The target was an SCP2 domain-containing protein from Bacillota: MGAYRDAQHLIDILSTLAERAKRSDAARGLREAGLVVAFVYHNPDVTVLMDGRTPTPDGSYMTMSFDTLGPKPDVTFEQSADVGHQFWQGKLNVPAALARGQVKARGAIAKALKLLPLLPALYETYREVLRERGEEAMLG

The starting antibody Fv, numbered sequentially along each chain, was: VH: QVQLKQSGPGLVQPSQSLSITCTVSGFSLTDHDVHWVRQSPGKGLEWLGLILIFGIKAYSPAFISRLSISEDNSKSQVFFKMNSLQADDTAIYFCARDTEDEEVYFLDYWGQGTSVTVSS VL: DIVMTQSQKFMSTTVGDRVSITCKASQNIDNFLAWYQQKPGQSPKLLIYSASKRHTGVPDRFTGSGSGTDFTLTISNMQSEDLADYFCQQSYTGPPLTFGGGTKLEIK

A model of the two together, with the target as the first chain:
């Protein structure tokens, strides 16, 4: 049994995270690098696009979209949704996961990895989103 | 050196399916994305869809209900299938590779085209 | 969809002339524009990408310019082998990619 119940459950959680994170330091870092990052999740199957390149008139630094058309990703990461859940909690050693094949990637991997130091505030935000949605069983 | 070579039938009966195989050489499907574009006198060049690494696919909304794109990377092949063809689907169908510009999609090498006539 | 308009469907020219082909986008597309050349019976060939960058093997007489909504392909010192159809194409927000209707160069 995976952490997320289905694709919509994953989408609801990550879209809530994205709304809170759209002006975060991590989102600004994505914008300043001009990066578009794709996450291809399995079990459930969802493709997530984090767009730091397309202009946003509302002053946010990034948008997140799901299973849709968007700009060409600079880098794509492919992993199970459970691995993605560990990532968003700050529990995934990304270089080790790449070396072991737990995460597969193509493109500007080094540019994306330079943003990792900006993520710790988002890990706590992700846990807050889970608590507010009554998903305490997913924590850990 | 970079080549995209297309095969598939040129004459299709109405309501039947079109299948085209695009065999690539000089690059890997893990490094470049392949697009499908058709050209007709009435509508010009129309983008149909693409396939990216890790099973990402994007289809034009006008064709999404009847279009399927897949690949076999071990054979360097991309497969195009379109169902329920009608007379206005008569066109030349191309596969094309994106450029090495990783920010946007521009199509630097094209297959020779597959001329498809839907008899009526 | 972003509409790409090439208002001149035909242009008459002579060898040695300077020719300018225009393309207009229905919204800002920054520099995310390509130009293609297509000769009868052949596949399109990429000439210019990112509005102004020449693809490998494209002669210096082809130059691309513009940004935002208005773009120009210029052929200086037109040669007989440059007689072809020319198409613009955008990819600003990703798919769907959209193409202009084309401009055919003809001998005067």
């Amino acid at each position: 049994m995976g952490a997320y119940r289905d694709a919509q459950h994953l989408i609801d959680i990550l879209s809530t995270l994205a709304e809170r994170a759209k002006r975060s330091d991590a989102a600004r870092g994505l914008r300043e690098a001009g990066l578009v990052v794709a996450f291809v999740y399995h079990n459930p199957d969802v493709t997530v696009l984090m767009d730091g390149r397309t202009p946003t008139p509302d002053g946010s630094y990034m948008t997140m979209s799901f299973d849709t058309l968007g700009p060409k990703p600079d880098v794509t990461f492919e992993q199970s949704a459970d691995v993605g859940h560990q990532f968003w909690q700050g529990k995934l050693n990304v270089p080790a996961a790449l070396a072991r094949g737990q995460v597969k990637a193509r493109g500007a991997i080094a540019k994306a990895l330079k943003l990792l130091p900006l993520l710790p505030a988002l890990y706590e935000t992700y846990r807050e989103v889970l608590r507010e949605r009554g998903e305490e069983a997913m924590l850990g | 050196q970079v080549q995209l070579k297309q095969s598939g039938p040129g004459l299709v009966q109405p309501s039947q399916s079109l299948s085209i195989t695009c065999t690539v050489s000089g690059f890997s499907l893990t490094d470049h994305d392949v697009h499908w574009v058709r050209q007709s006198p009435g509508k010009g060049l129309e983008w149909l869809g693409l396939i990216l690494i890790f099973g990402i696919k994007a289809y034009s909304p006008a064709f999404i209900s009847r279009l399927s794109i897949s690949e076999d990377n071990s054979k360097s092949q991309v497969f195009f299938k379109m169902n329920s063809l009608q007379a206005d689907d008569t066109a030349i169908y191309f596969c094309a590779r994106d450029t090495e510009d990783e920010e946007v999609y521009f199509l630097d090498y094209w297959g020779q085209g597959t001329s498809v006539t839907v008899s009526s | 969809d972003i509409v790409m308009t090439q208002s001149q469907k035909f242009m008459s020219t002579t060898v040695g002339d300077r020719v300018s082909i225009t393309c207009k986008a229905s919204q800002n597309i920054d520099n995310f524009l390509a130009w293609y050349q297509q000769k009868p019976g052949q596949s399109p060939k990429l000439l210019i990408y990112s509005a102004s960058k020449r693809h490998t093997g494209v002669p210096d007489r082809f130059t691309g310019s513009g940004s935002g909504t208005d773009f120009t392909l210029t052929i200086s010192n037109m040669q007989s082998e440059d007689l072809a159809d020319y198409f613009c194409q955008q990819s600003y927000t990703g798919p769907p990619l959209t193409f202009g209707g084309g401009t055919k160069l003809e001998i005067k």

All structures and binding outcomes here were computed by a model that predicts structure, and none was measured in an experiment.

The first mutant carried H:V104M and H:Y105K in CDR-H3 (H: and L: mark the heavy and light chains; target residues have no prefix). It came out behind the starting design in the prediction. The substitutions lengthened a hydrophobic side chain and traded an aromatic ring for a positive charge, but neither antibody could be placed reliably on the target, so no contact explained the difference. The starting design remained the template, the best design so far and the basis of the next mutant.

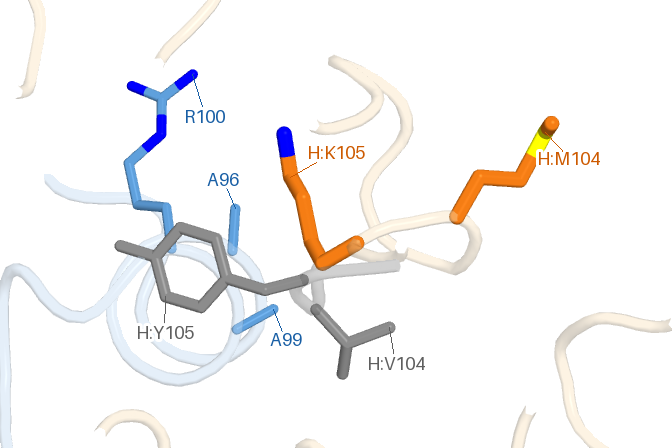
H:Y105K and H:V104M are shown with target A96, A99 and R100, the old binder laid onto the new pose, with old side chains in gray, new ones in orange and target residues in blue. These views use one predicted model apiece and draw its polar contacts as dashes; the text goes by what most predictions agree on, which may be fewer bonds.

Combining H:L52I in CDR-H2 with H:D101G and H:Y105I in CDR-H3 gave a mutant that was inferior by the score. The binding mode stayed uncertain, and the loss could not be assigned to any one substitution. All three were dropped.

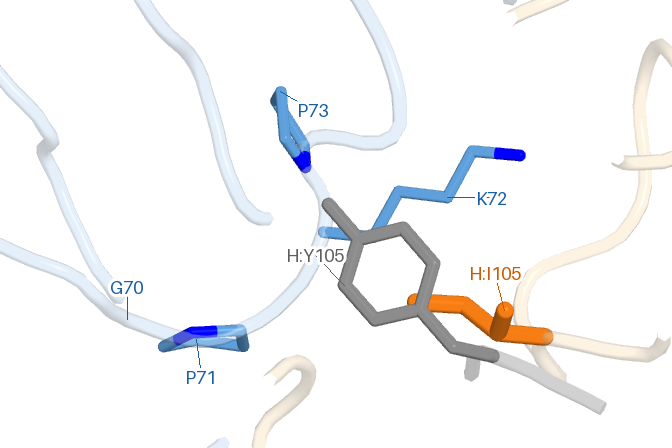
H:Y105I is shown with target G70, P71, K72 and P73.

H:I53V in CDR-H2 and H:D98E in CDR-H3 were together predicted to be damaging. Each preserved the character of the side chain while changing its size by one carbon. There was again no trustworthy complex from which to read a cause, and the template was unchanged.

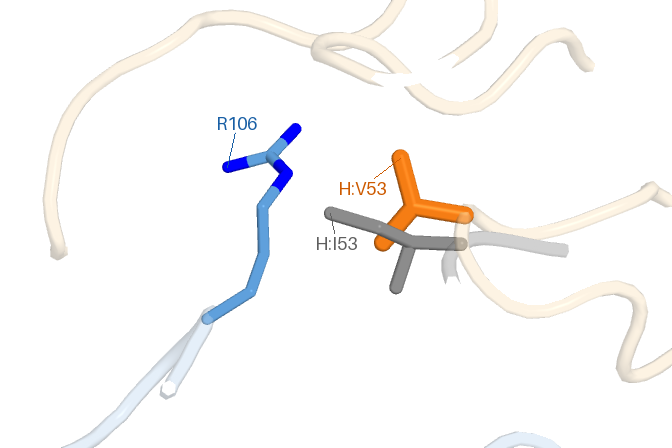
H:I53V is shown with target R106.

A mutant pairing H:V104E in CDR-H3 with L:T93G in CDR-L3 came out ahead in the prediction. The antibody now took up a defined position, with H:E104 lightly touching target R53, P71 and K72, and L:G93 grazing G70 and P71. A glutamate plausibly suited the basic surroundings of R53 and K72 better than valine, while glycine may have left more room for the target loop. Their contributions could not be separated, and both entered the template.

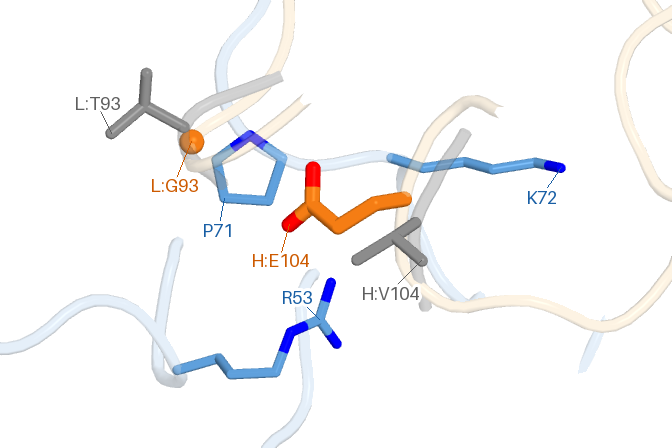
L:T93G and H:V104E are shown with target R53, P71 and K72.

With H:T30D in CDR-H1 and H:T99E in CDR-H3, the prediction was essentially unchanged. Before and after, H:30 hydrogen-bonded to target R106 and H:99 to K72 through the antibody's backbone, which may explain why the side chains mattered little. Elsewhere, H:E100 gained a salt bridge with R106, and the backbones of H:E102 and H:E104 gained hydrogen bonds to K72. These additions brought no net benefit, and the mutant was set aside.

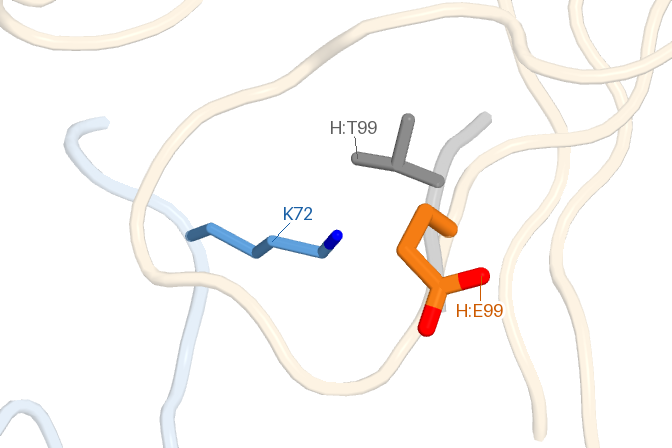
H:T99E is shown with target K72.

L:Y92N in CDR-L3 was predicted to be tolerated, with no gain over the template. The tyrosine had only brushed target P55, and the asparagine made no lasting contact, so the ring appeared dispensable. H:E103 picked up a backbone-to-backbone hydrogen bond with K72 and H:Y105 settled against P71, but the template kept L:Y92.

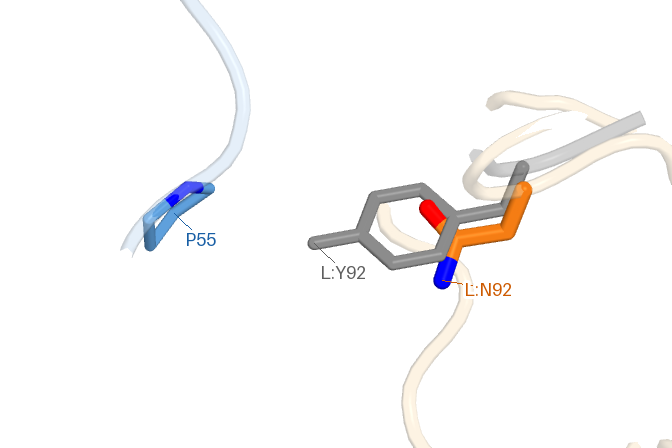
L:Y92N is shown with target P55.

The CDR-H2 substitution H:I56V was superior by the score. Isoleucine had rested against target V40, T47 and L69, whereas valine kept only V40, and the backbone of H:E102 gained a hydrogen bond to K72. The smaller branched side chain may have let the antibody seat more comfortably while still covering a hydrophobic spot on the strand. H:V56 was carried forward.

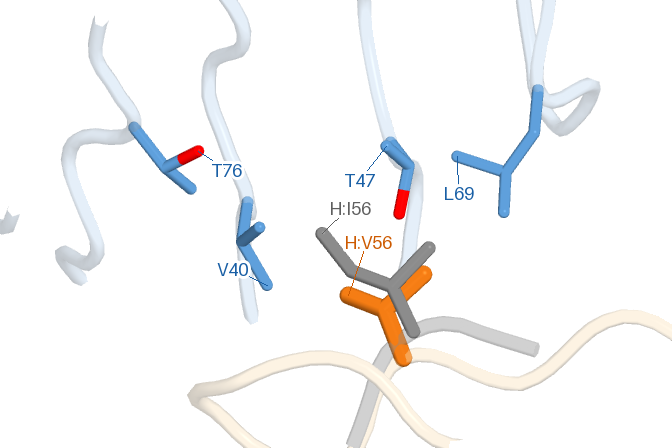
H:I56V is shown with target V40, T47, L69 and T76.

L:G94L in CDR-L3 came out far behind the template. Glycine had lain lightly against target G70 and P71, and leucine pressed against L69 and G70, so the contacts alone did not account for the large predicted loss. The loop may have needed a backbone conformation that glycine adopts easily, or the added bulk may have disturbed the fit nearby. The glycine stayed.

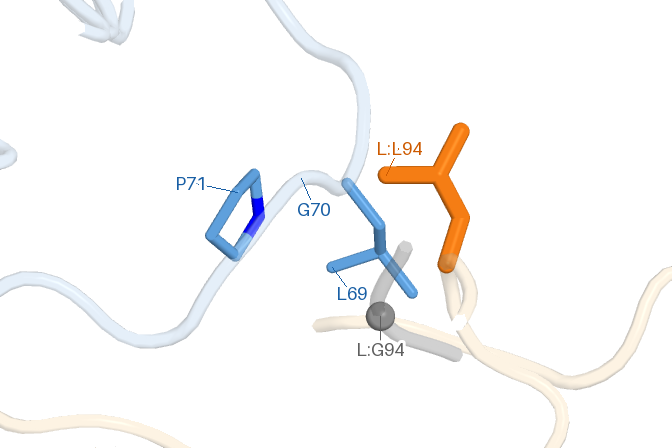
L:G94L is shown with target L69, G70 and P71.

The H:E103P mutant, altered in CDR-H3, scored about level with the template. Glutamate had packed against target R53 and formed a salt bridge with it, while proline only skimmed R53 and K72. Either that salt bridge was worth little, as is common for exposed ion pairs, or a stiffer loop made up for its loss. The substitution was not adopted from this mutant.

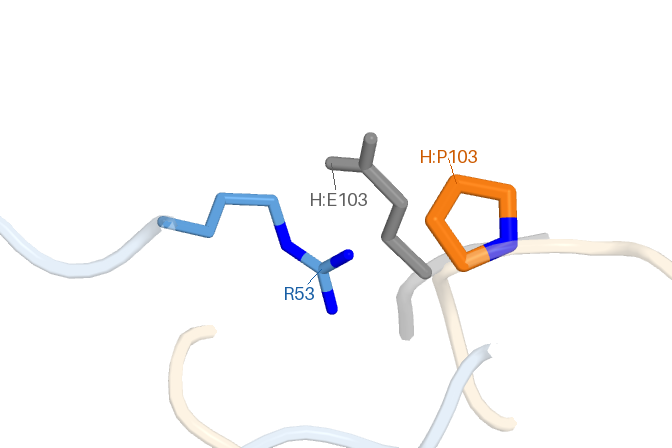
H:E103P is shown with target R53.

In CDR-H2, H:F54I was predicted to be severely damaging. The phenylalanine had lain across target strand residues V40, T76, E78, K104 and A105, and with isoleucine the antibody no longer had a reliable placement. Hydrophobicity alone was evidently not enough: a broad, flat ring probably covered this surface, including the nonpolar stems of E78 and K104, in a way that a branched aliphatic group could not. H:F54 was retained.

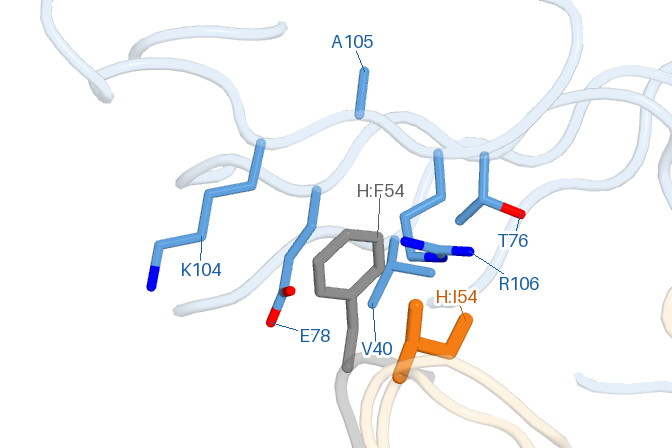
H:F54I is shown with target V40, T76, E78, K104, A105 and R106.

The next mutant joined H:H32Y in CDR-H1 to H:D101G and H:E103P in CDR-H3, a combination predicted to be advantageous. H:32 touched target R106 only lightly as either residue, and H:101 had no persistent contact in either form. Proline again exchanged the R53 salt bridge for glancing contact with R53 and K72, while the backbone of H:D31 gained a hydrogen bond to R106. Since H:E103P alone had been neutral, the gain presumably required at least one of its partners, perhaps with glycine and proline reshaping the loop together. All three went into the template.

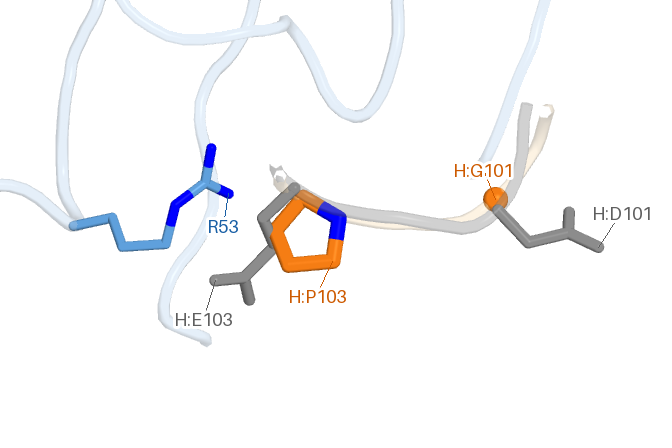
H:E103P and H:D101G are shown with target R53.

H:E104H in CDR-H3, made along with the reversions H:Y32H and L:G93T, left the design neither ahead nor behind. H:H104 lost the backbone hydrogen bond to target K72 and stayed in loose contact with R53 and K72. H:H32 gave up the faint contact with R106, and L:T93 grazed G70 and P71 just as glycine had. Unless opposing effects cancelled, none of the three replaced residues was essential at this stage, although each had arrived in an improved mutant. The template kept H:Y32, H:E104 and L:G93.

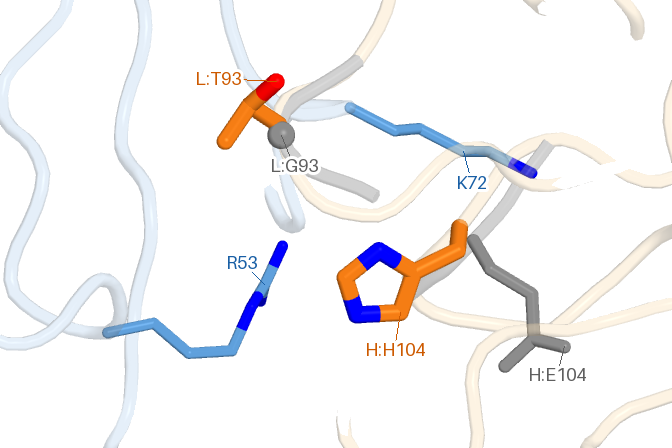
L:G93T and H:E104H are shown with target R53 and K72.

By the score, H:L52K in CDR-H2 was superior to the template. Leucine had made no stable contact, and lysine just reached target P73. More changed around R106, which gained a hydrogen bond from the H:T30 backbone and packing from H:F54. Its salt bridge moved from H:D33 to H:D31, and its hydrogen bond with the H:D31 backbone was lost. The benefit may therefore have been largely indirect, arising from a different fit around this arginine. H:K52 was kept.

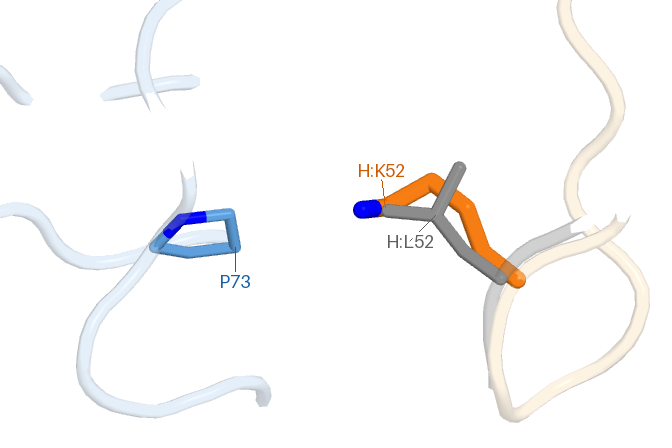
H:L52K is shown with target P73.

Making H:F106A in CDR-H3 together with L:P95N in CDR-L3 put the mutant ahead in the prediction. H:106 had no sustained contact with the target before or after, and asparagine at L:95 touched target L69 more lightly than proline had. However, the framework residue H:W47 now packed against L69, H:K52 hydrogen-bonded to the L69 backbone, and H:T99 gained a hydrogen bond to K72. Removing a bulky ring and a rigid proline may have let the target loop settle closer to the heavy chain, though neither substitution was tested alone. Both were accepted.

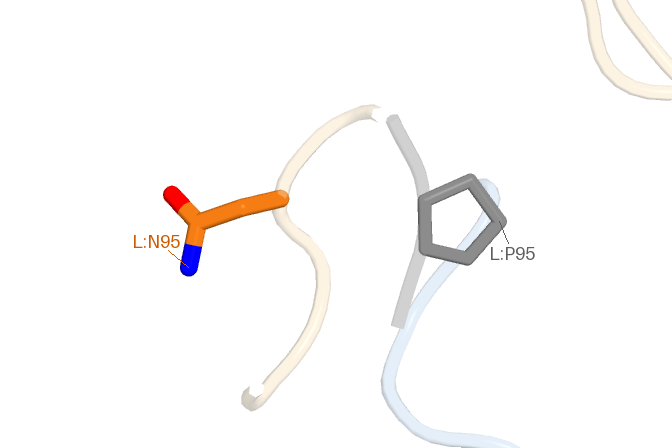
L:P95N is shown with the old binder laid onto the new pose and no target residue near enough to be drawn.

That mutant was the best design overall, with a confidently modelled interface, and it came out far ahead of the start in the prediction. It carried H:H32Y, H:L52K, H:I56V, H:D101G, H:E103P, H:V104E, H:F106A, L:T93G and L:P95N.

Its sequence was: VH: QVQLKQSGPGLVQPSQSLSITCTVSGFSLTDYDVHWVRQSPGKGLEWLGLIKIFGVKAYSPAFISRLSISEDNSKSQVFFKMNSLQADDTAIYFCARDTEGEPEYALDYWGQGTSVTVSS VL: DIVMTQSQKFMSTTVGDRVSITCKASQNIDNFLAWYQQKPGQSPKLLIYSASKRHTGVPDRFTGSGSGTDFTLTISNMQSEDLADYFCQQSYGGNPLTFGGGTKLEIK

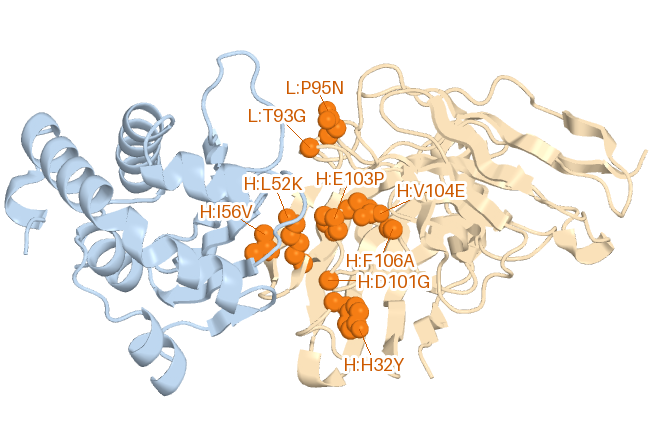
The whole final complex is shown with the target in pale blue, the binder in pale orange and the side chains that differ from the start as orange spheres.

Taken together, the predictions favored a binder that used mainly its heavy chain to cover the target's strands and hold the loop from L69 to P73. On the strands, they favored an aromatic ring at H:54, lying across T76, E78, K104, A105 and R106, and a small hydrophobic residue at H:56 against V40. Target R106 was further held by an acid at H:31, the backbone of H:T30 and the aliphatic side chain of H:I53.

On the loop, target L69 sat among H:W47, H:A58 and H:Y105, and lysine was preferred to leucine at H:52, where it could bond to the L69 backbone. Target K72 was met by an acid at H:98, the ring of H:Y105, hydrogen bonds from H:T99 and the backbones of H:E102 and H:E104. Much of that grip came from the main chain, suggesting that CDR-H3 shape counted for more than extra negative charge. Target R53 lay against L:F32 and bonded to the H:P103 backbone, with no apparent need for a salt bridge from that position.

The predictions argued most strongly against replacing the H:54 ring with isoleucine or the L:94 glycine with a bulky residue such as leucine. H:I53, H:D98 and H:Y105 also seemed worth preserving, on weaker evidence, since they were changed only in combination and before the antibody had a defined position on the target.